# Editing an antibody Fv against a MazG domain protein

The target was the NTP pyrophosphohydrolase MazG putative catalytic core domain-containing protein from unclassified Lentisphaerota.

Target sequence: MKTTAKQTARETYETRQREIAAMLDFLKCELEAHAEKAKADGLHWGHVGDLAHIRENLKETLVFAMGGRDEEVAGKMIEDAVADAMTGTAKRN

Starting Fv, numbered sequentially along each chain: VH: EVKLEESGGGLVQPGGSMKLSCVASGITFTEYAVSWVRQSPEKGLEWVAEIFPKALDLATHYAASVKGRFTISRDDSKSSVYLQMNNLRPEDTGIYYCTTIHVDKLYENYWGQGTSLTVSS VL: DIVLTQSPASLAVSLGQRATISCRASESLLNHHLTLLNWFQQRPGQPPKLLIYAASNLASGVPARFSGSGSGTDFSLNIHPMEEDDTAMYFCQQLKSSVQTFGGGTKLEIK

Folding the sequences together gives this model.
């Protein structure tokens, strides 16, 4: 199907931005639901493994979004940022 | 160098109690789940209990054979895990290992050298 | 409890050849995207050491001559080429259930 009559490259780009924002909101909701279910079931390696998998996919996505950088450098920047955020949380506990 | 060191094993009569300890060094202990696994000639390797870090609500699980008799606990300030064993039976005899798995890096696993427990009259 | 059945109980393999050890689970070990099965090596007088996690991934520091495969209920550990230091007991472990279990073990020796 030809789309040139109805969408420009700019309009397509803006549509994708909105779709991705919606996906991020949906992921937050799904992670909250996952946490509630893990609490109800008693946390085990199945739940931990689910989050490890999602974390790795998010890291790969972030590396891609940080394009123009070496992948190892981007990966290290991500882990450093995550570690900094976790340090604040760990100190409160 | 990562090191896990178990202690507290020995000889005990049926119905008795014993507490095992495991001290970890060379790791960020709060990032690891810790299990006790026992080994005997009759049963091979048998998982006993597991405790997750505080960040995962210190969730615990037990093998059916020990549930209600054994209690796993951890003290992160001492990088230590404990196994309180009550109402011991001859089938609890074996070598008890403490072992760790990193909750994010599932490929990081360490084991101690084990401590021996004998339950006999 | 999920039962893990290992075969064979004992295996002798010539240096440089392939060793294959099987583990069968009484129910699927698949949890969404992750197959919750590990393989351990235990050399005489030593504690177990993790070789393979999540059915097919090499643990830290494990040589590439070890490999894991399988899905659902049927799994294999492969060692190729067989080396002298591989003489050991091998165990599979499931973490799918909150109650974990090990296979009965396979003794591997140089023929």
């Amino acid at each position: 199907m030809k789309t040139t009559a109805k969408q420009t490259a700019r309009e397509t780009y803006e549509t994708r931005q909105r779709e991705i924002a919606a996906m991020l909101d949906f992921l937050k909701c799904e992670l909250e639901a996952h946490a509630e279910k893990a609490k109800a079931d008693g946390l085990h390696w199945g739940h931990v493994g689910d989050l490890a998998h999602i974390r790795e996919n998010l890291k790969e996505t972030l590396v891609f979004a940080m394009g123009g950088r070496d992948e190892e450098v981007a990966g290290k920047m991500i882990e450093d940022a995550v570690a900094d955020a976790m340090t604040g949380t760990a100190k409160r506990n | 160098e990562v090191k896990l060191e178990e202690s507290g094993g020995g000889l005990v009569q049926p119905g008795g109690s014993m507490k095992l300890s495991c001290v970890a060094s060379g790791i960020t202990f709060t990032e690891y789940a810790v299990s006790w696994v026992r080994q005997s000639p009759e049963k091979g390797l048998e998982w006993v209990a597991e405790i997750f870090p505080k960040a995962l609500d210190l969730a615990t699980h037990y093998a059916a054979s020990v549930k209600g008799r054994f209690t796993i606990s951890r003290d992160d300030s001492k990088s230590s895990v404990y196994l309180q064993m009550n109402n011991l039976r001859p089938e609890d005899t074996g070598i008890y290992y403490c072992t760790t798995i990193h909750v994010d890096k599932l490929y990081e696993n360490y084991w101690g050298q084990g401590t021996s427990l004998t339950v006999s009259s | 409890d999920i039962v893990l059945t290992q075969s064979p109980a004992s295996l002798a393999v010539s240096l440089g050849q392939r060793a294959t050890i099987s583990c069968r689970a009484s129910e699927s070990l698949l949890n969404h995207h992750l197959t919750l099965l590990n393989w351990f090596q235990q050399r005489p007088g030593q504690p177990p050491k993790l070789l393979i996690y999540a059915a097919s991934n090499l643990a830290s520091g494990v040589p590439a001559r070890f490999s894991g495969s399988g899905s659902g209920t049927d799994f294999s550990l492969n060692i190729h080429p067989m080396e002298e230091d591989d003489t050991a007991m091998y165990f599979c472990q499931q973490l799918k259930s909150s109650v974990q279990t090990f296979g009965g073990g396979t003794k591997l020796e140089i023929k």

All structures and binding changes below were predicted computationally, and none was confirmed by measurement.

## Candidate 1: heavy-chain I101L/L106F

Scoring I101L/L106F suggested far better binding than the starting Fv, which could not be placed reliably on the target. In the new model, both CDR-H3 residues lay against target Trp45, and Phe106 also reached target Val48 and Gly49. A flat ring plausibly suited helix surface left open by a glycine, though the pairing hid each edit's share. This became the parent.

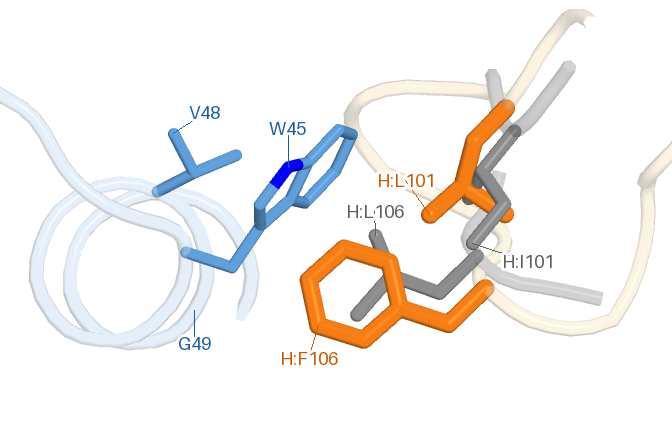
Heavy-chain I101L/L106F, with old side chains in gray, new ones in orange, and target Trp45, Val48 and Gly49 in blue. Each close-up shows one of several predicted models, with close polar atoms joined by dashes; the text goes by what most predictions agree on, which may be fewer bonds.

## Candidate 2: heavy-chain F106L, light-chain H32S

With F106L/H32S in place, predicted binding was far worse than the parent's. Heavy-chain Leu106 still met target Trp45 but no longer covered Val48 or Gly49. Light-chain Ser32 kept the hydrogen bond to target Asp50, and heavy-chain Phe52 gained contact with target His44. The missing ring seemed the likelier cause, and neither edit was kept.

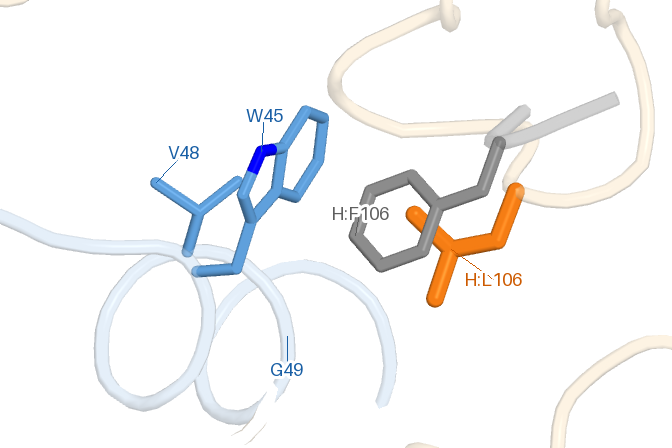
Heavy-chain F106L beside target Trp45, Val48 and Gly49.

## Candidate 3: heavy-chain F106L, light-chain L95M/S98P

After F106L/L95M/S98P, the Fv was expected to show a large loss in affinity. Heavy-chain Leu106 again fell short of target Val48 and Gly49. Light-chain Met95 stayed against target Trp45, but light-chain Leu36 lost it. New packing on target His44 from light-chain Pro98 and heavy-chain Phe52 apparently could not compensate, so the parent stood.

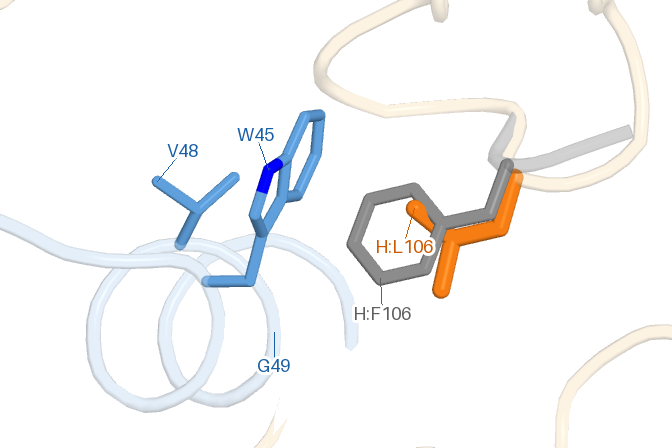
Heavy-chain F106L with target Trp45, Val48 and Gly49.

## Candidate 4: heavy-chain L101G

The predicted status of L101G was affinity roughly retained. Leucine had rested on target Trp45, whereas glycine hardly reached it. Removing the whole side chain cost so little that this contact was probably dispensable. The parent kept Leu101.

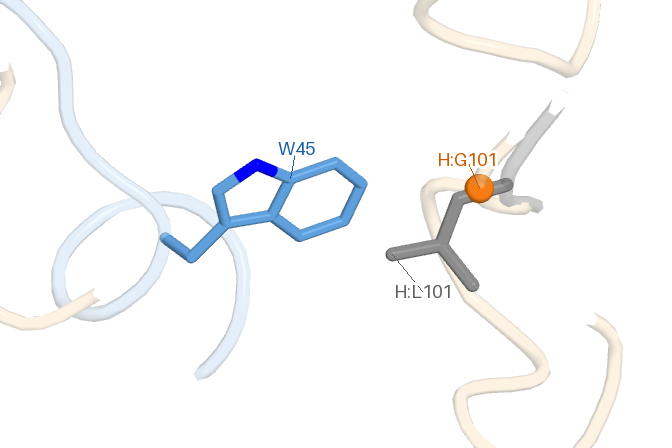
Heavy-chain L101G next to target Trp45.

## Candidate 5: heavy-chain E50D, light-chain S97T

The computed consequence of E50D/S97T was weakened binding. Heavy-chain Glu50 had both packed against target Trp45 and hydrogen-bonded to it. Aspartate, with the same charge but one methylene fewer, lost both interactions. Light-chain residue 97 only grazed target His44 either way, so shorter reach was the likelier explanation. Both edits were dropped.

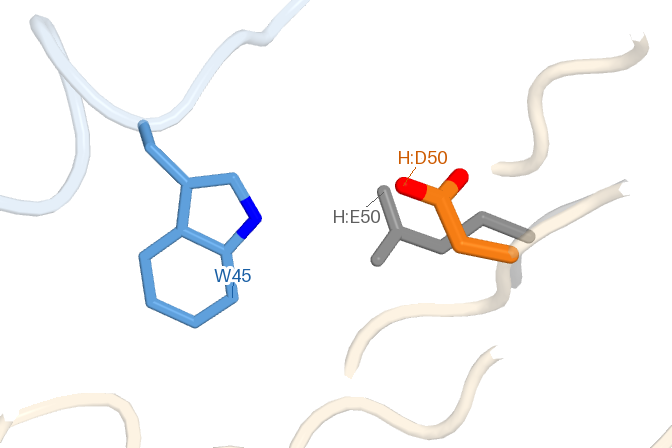
Heavy-chain E50D next to target Trp45.

## Candidate 6: light-chain N31H

For binding to the target, N31H was predicted to be beneficial. In CDR-L1, histidine preserved asparagine's hydrogen bonds to target Asp50 and the Gly46 backbone, along with its packing on Gly46, and added contact with target His44. The imidazole seemed to supply extra surface without sacrificing polar partners. Heavy-chain Leu56 also picked up target Val48. This became the parent.

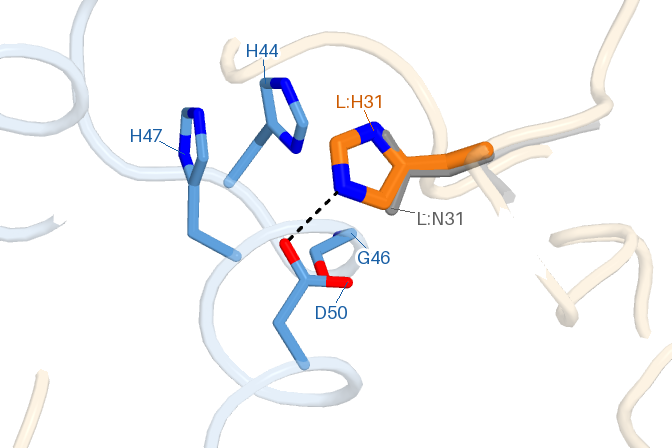
Light-chain N31H among target His44, Gly46, His47 and Asp50.

## Candidate 7: heavy-chain A33V, light-chain H32K

Scoring A33V/H32K suggested much poorer binding. Light-chain Lys32 replaced a hydrogen bond to target Asp50 with a salt bridge, and light-chain Leu36 gained target Gly46. Heavy-chain Val33 still touched target Trp45, but heavy-chain Glu50 and Phe52 both lost their hold on it. Branched valine may have crowded the tryptophan's pocket, although lysine could not be cleared of blame. Neither edit was kept.

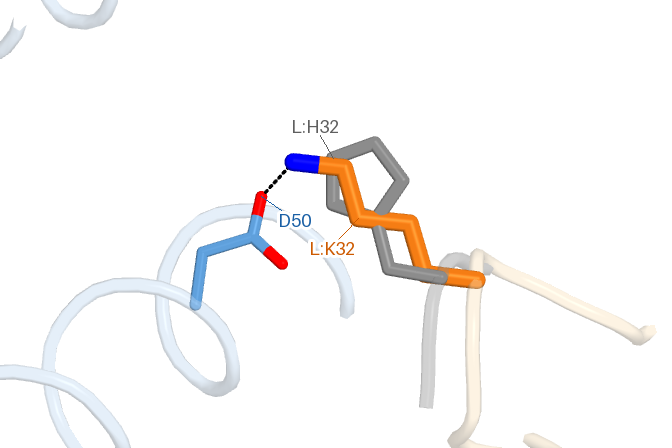
Light-chain H32K beside target Asp50.

## Candidate 8: light-chain L95V

With L95V in place, the target was modelled as less well engaged than by the parent. Both residues contacted target Trp45 from CDR-L3, and the only contact lost was between heavy-chain Leu56 and target Val48. The shorter valine may have fitted less snugly, but the contacts did not settle this. Leu95 stayed.

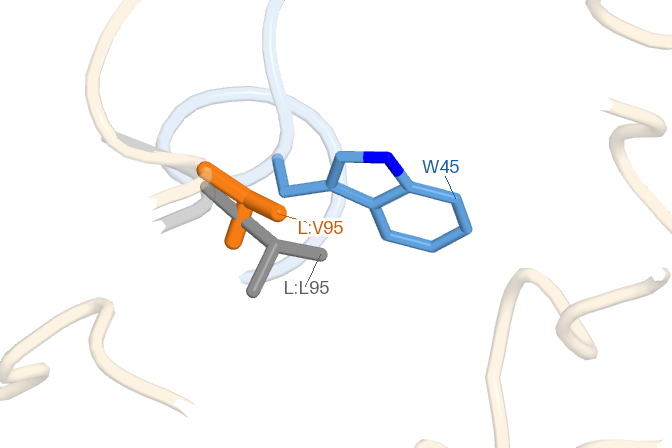
Light-chain L95V next to target Trp45.

## Candidate 9: heavy-chain V103W, light-chain H31Y

After V103W/H31Y, predicted affinity fell below the parent's. Light-chain Tyr31 lay against target His44, Gly46 and His47 but gave up the hydrogen bonds to Gly46 and Asp50. Heavy-chain Trp103, despite its size, only skimmed target Trp45 and Val48, where valine had packed. Heavy-chain Glu50 and Leu56 also lost packing, while light-chain His32 gained some on target Asp50. Either bulky ring could have been responsible, and both were discarded.

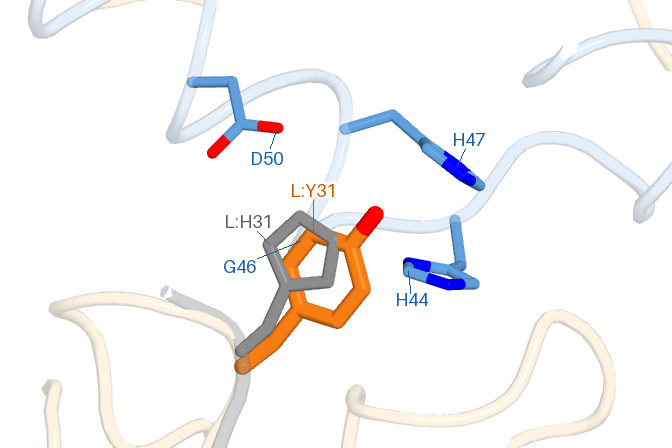
Light-chain H31Y among target His44, Gly46, His47 and Asp50.

## Candidate 10: heavy-chain A55I, light-chain H32N

A55I/H32N left computed affinity about where the parent had it. Heavy-chain residue 55 remained at the fringe of target Met86. Light-chain Asn32 preserved the hydrogen bond to target Asp50, as an amide donor readily can, and light-chain Leu36 gained target Gly46 without evident benefit. The parent was unchanged.

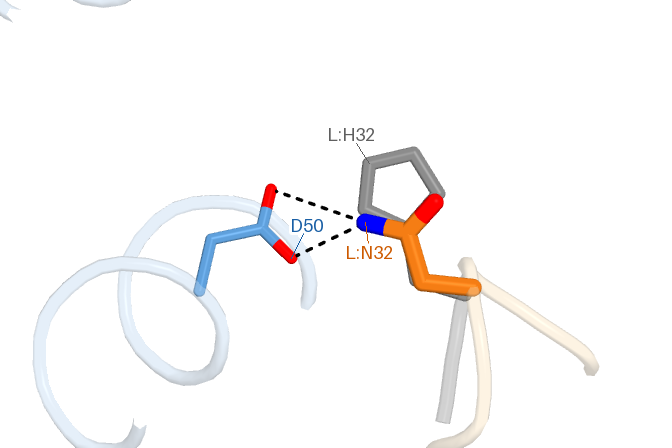
Light-chain H32N beside target Asp50.

## Candidate 11: heavy-chain F106L, light-chain S98A

The predicted consequence of F106L/S98A was weaker binding. Light-chain residue 98 only brushed target Gly42, Leu43 and His44 before and after, while heavy-chain Leu106 once more gave up target Val48 and Gly49. F106L was not tested alone, but repeated losses with different companions pointed to the ring. The parent stood.

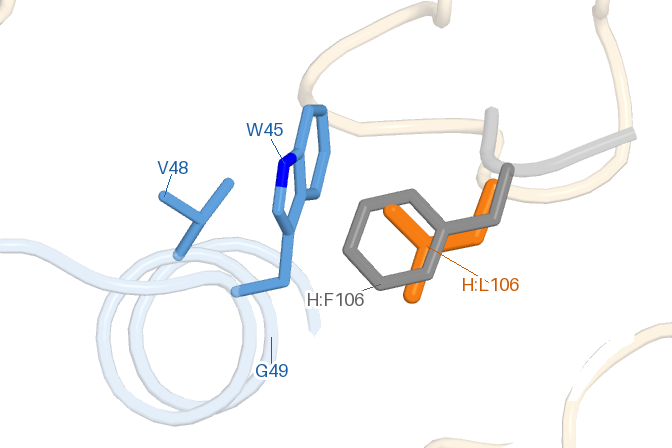
Heavy-chain F106L near target Trp45, Val48 and Gly49.

## Candidate 12: heavy-chain D104T, light-chain L34P

For modelled binding, D104T/L34P was severely detrimental, and the Fv no longer had a dependable placement. Heavy-chain Asp104 had made only marginal contact with target Ala52 and Arg55, as had light-chain Leu34 with target Gly49, so the contacts explained little. Proline may have distorted CDR-L1, or the aspartate may have supported CDR-H3. Both edits were dropped.

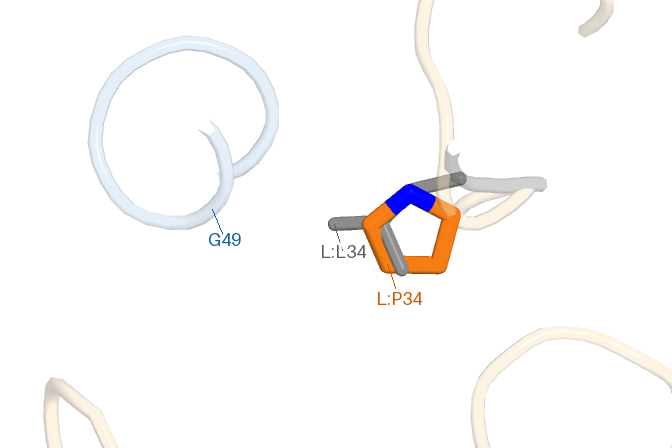
Light-chain L34P laid onto the parent's pose, near target Gly49.

## Candidate 13: heavy-chain A55I

Scoring A55I alone suggested essentially unchanged binding. Like alanine, isoleucine scarcely reached target Met86, so its added hydrophobic surface probably had little to cover. The result implied that light-chain H32N had also been about neutral in candidate 10. Ala55 stayed.

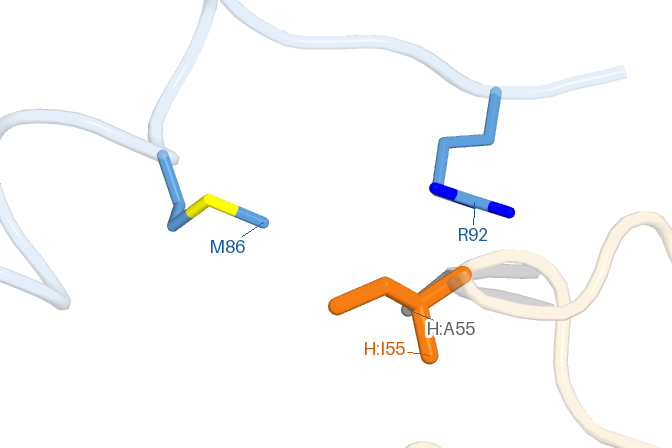
Heavy-chain A55I with target Met86 and Arg92.

## Candidate 14: light-chain L30K

With L30K in place, the target was predicted to be engaged about as well as by the parent. Neither side chain made a lasting target contact from this CDR-L1 position. Heavy-chain Leu56 lost target Val48 at no apparent cost, making that same loss a weak explanation for candidate 8. The edit was not kept.

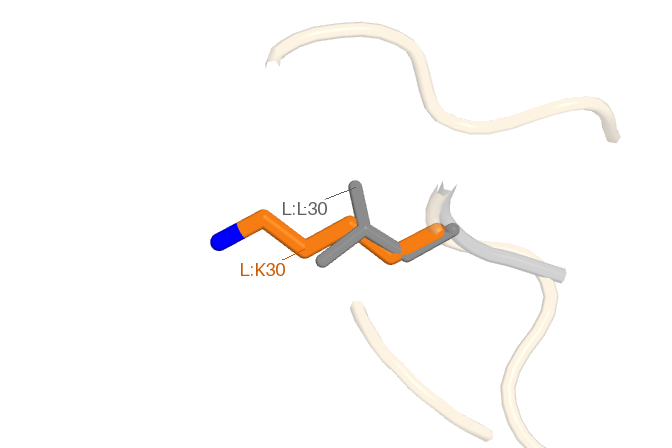
Light-chain L30K, with no target residue close enough to draw.

## Candidate 15: heavy-chain A33G/L56F, light-chain H32N

After A33G/L56F/H32N, the Fv was expected to gain affinity over the parent. In CDR-H2, heavy-chain Phe56 kept leucine's contacts with target Leu43 and Val48 and extended to Leu51. Heavy-chain Gly33 largely gave up alanine's contact with target Trp45, while light-chain Asn32 held the hydrogen bond to target Asp50. Heavy-chain Phe52 gained target His44, and light-chain Leu36 gained target Gly46.

Since H32N had looked neutral, the gain plausibly came from broader hydrophobic coverage by Phe56, extra room at Gly33, or both. All three edits were kept.

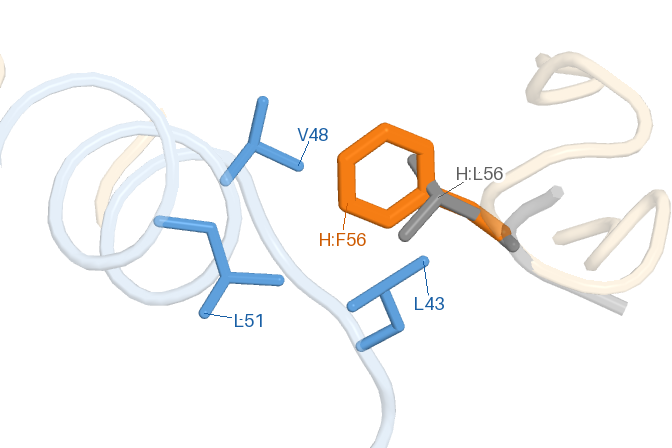
Heavy-chain L56F beside target Leu43, Val48 and Leu51.

## The resulting design

Candidate 15 was the best overall, carrying heavy-chain A33G/L56F/I101L/L106F and light-chain N31H/H32N. It was predicted to bind far better than the starting Fv, with moderate confidence in the modelled interface.

Final Fv: VH: EVKLEESGGGLVQPGGSMKLSCVASGITFTEYGVSWVRQSPEKGLEWVAEIFPKAFDLATHYAASVKGRFTISRDDSKSSVYLQMNNLRPEDTGIYYCTTLHVDKFYENYWGQGTSLTVSS VL: DIVLTQSPASLAVSLGQRATISCRASESLLHNHLTLLNWFQQRPGQPPKLLIYAASNLASGVPARFSGSGSGTDFSLNIHPMEEDDTAMYFCQQLKSSVQTFGGGTKLEIK

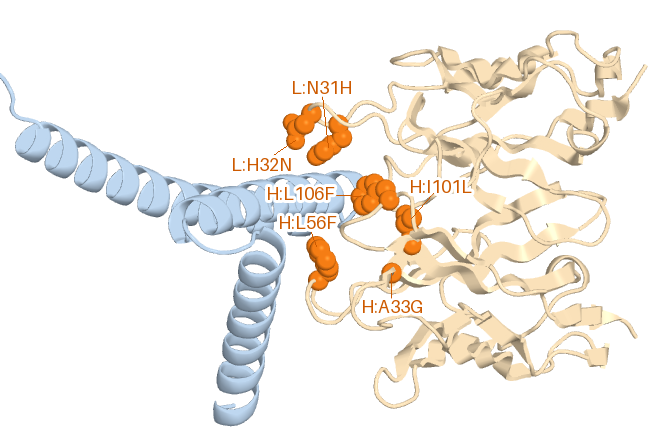
The whole final complex, with the target in pale blue, the Fv in pale orange and side chains that differ from the start as orange spheres.

## What this target wants from a binder

The predictions favored a close-fitting pocket around target Trp45. Heavy-chain Glu50 supplied a hydrogen-bond acceptor with enough reach, while heavy-chain Phe52, Val103 and Phe106 and light-chain Leu36 and Leu95 supplied hydrophobic walls. An aromatic ring at heavy-chain 106, extending over target Val48 and Gly49, had the most repeated support. Another at heavy-chain 56, spanning target Leu43, Val48 and Leu51, was promising but never isolated.

At target Asp50, the models favored hydrogen-bond donors: histidine at light-chain 31, and histidine or asparagine at 32. Heavy-chain 55 and 101 and light-chain 30 tolerated the edits tried.

The predictions argued against shortening light-chain Leu95 and, from combined edits only, against shortening heavy-chain Glu50 or Phe106, adding bulk at heavy-chain 33 or 103, or placing tyrosine at light-chain 31. The pairing of heavy-chain D104T with light-chain L34P was also one to avoid, even though both sites sat at the edge of the interface.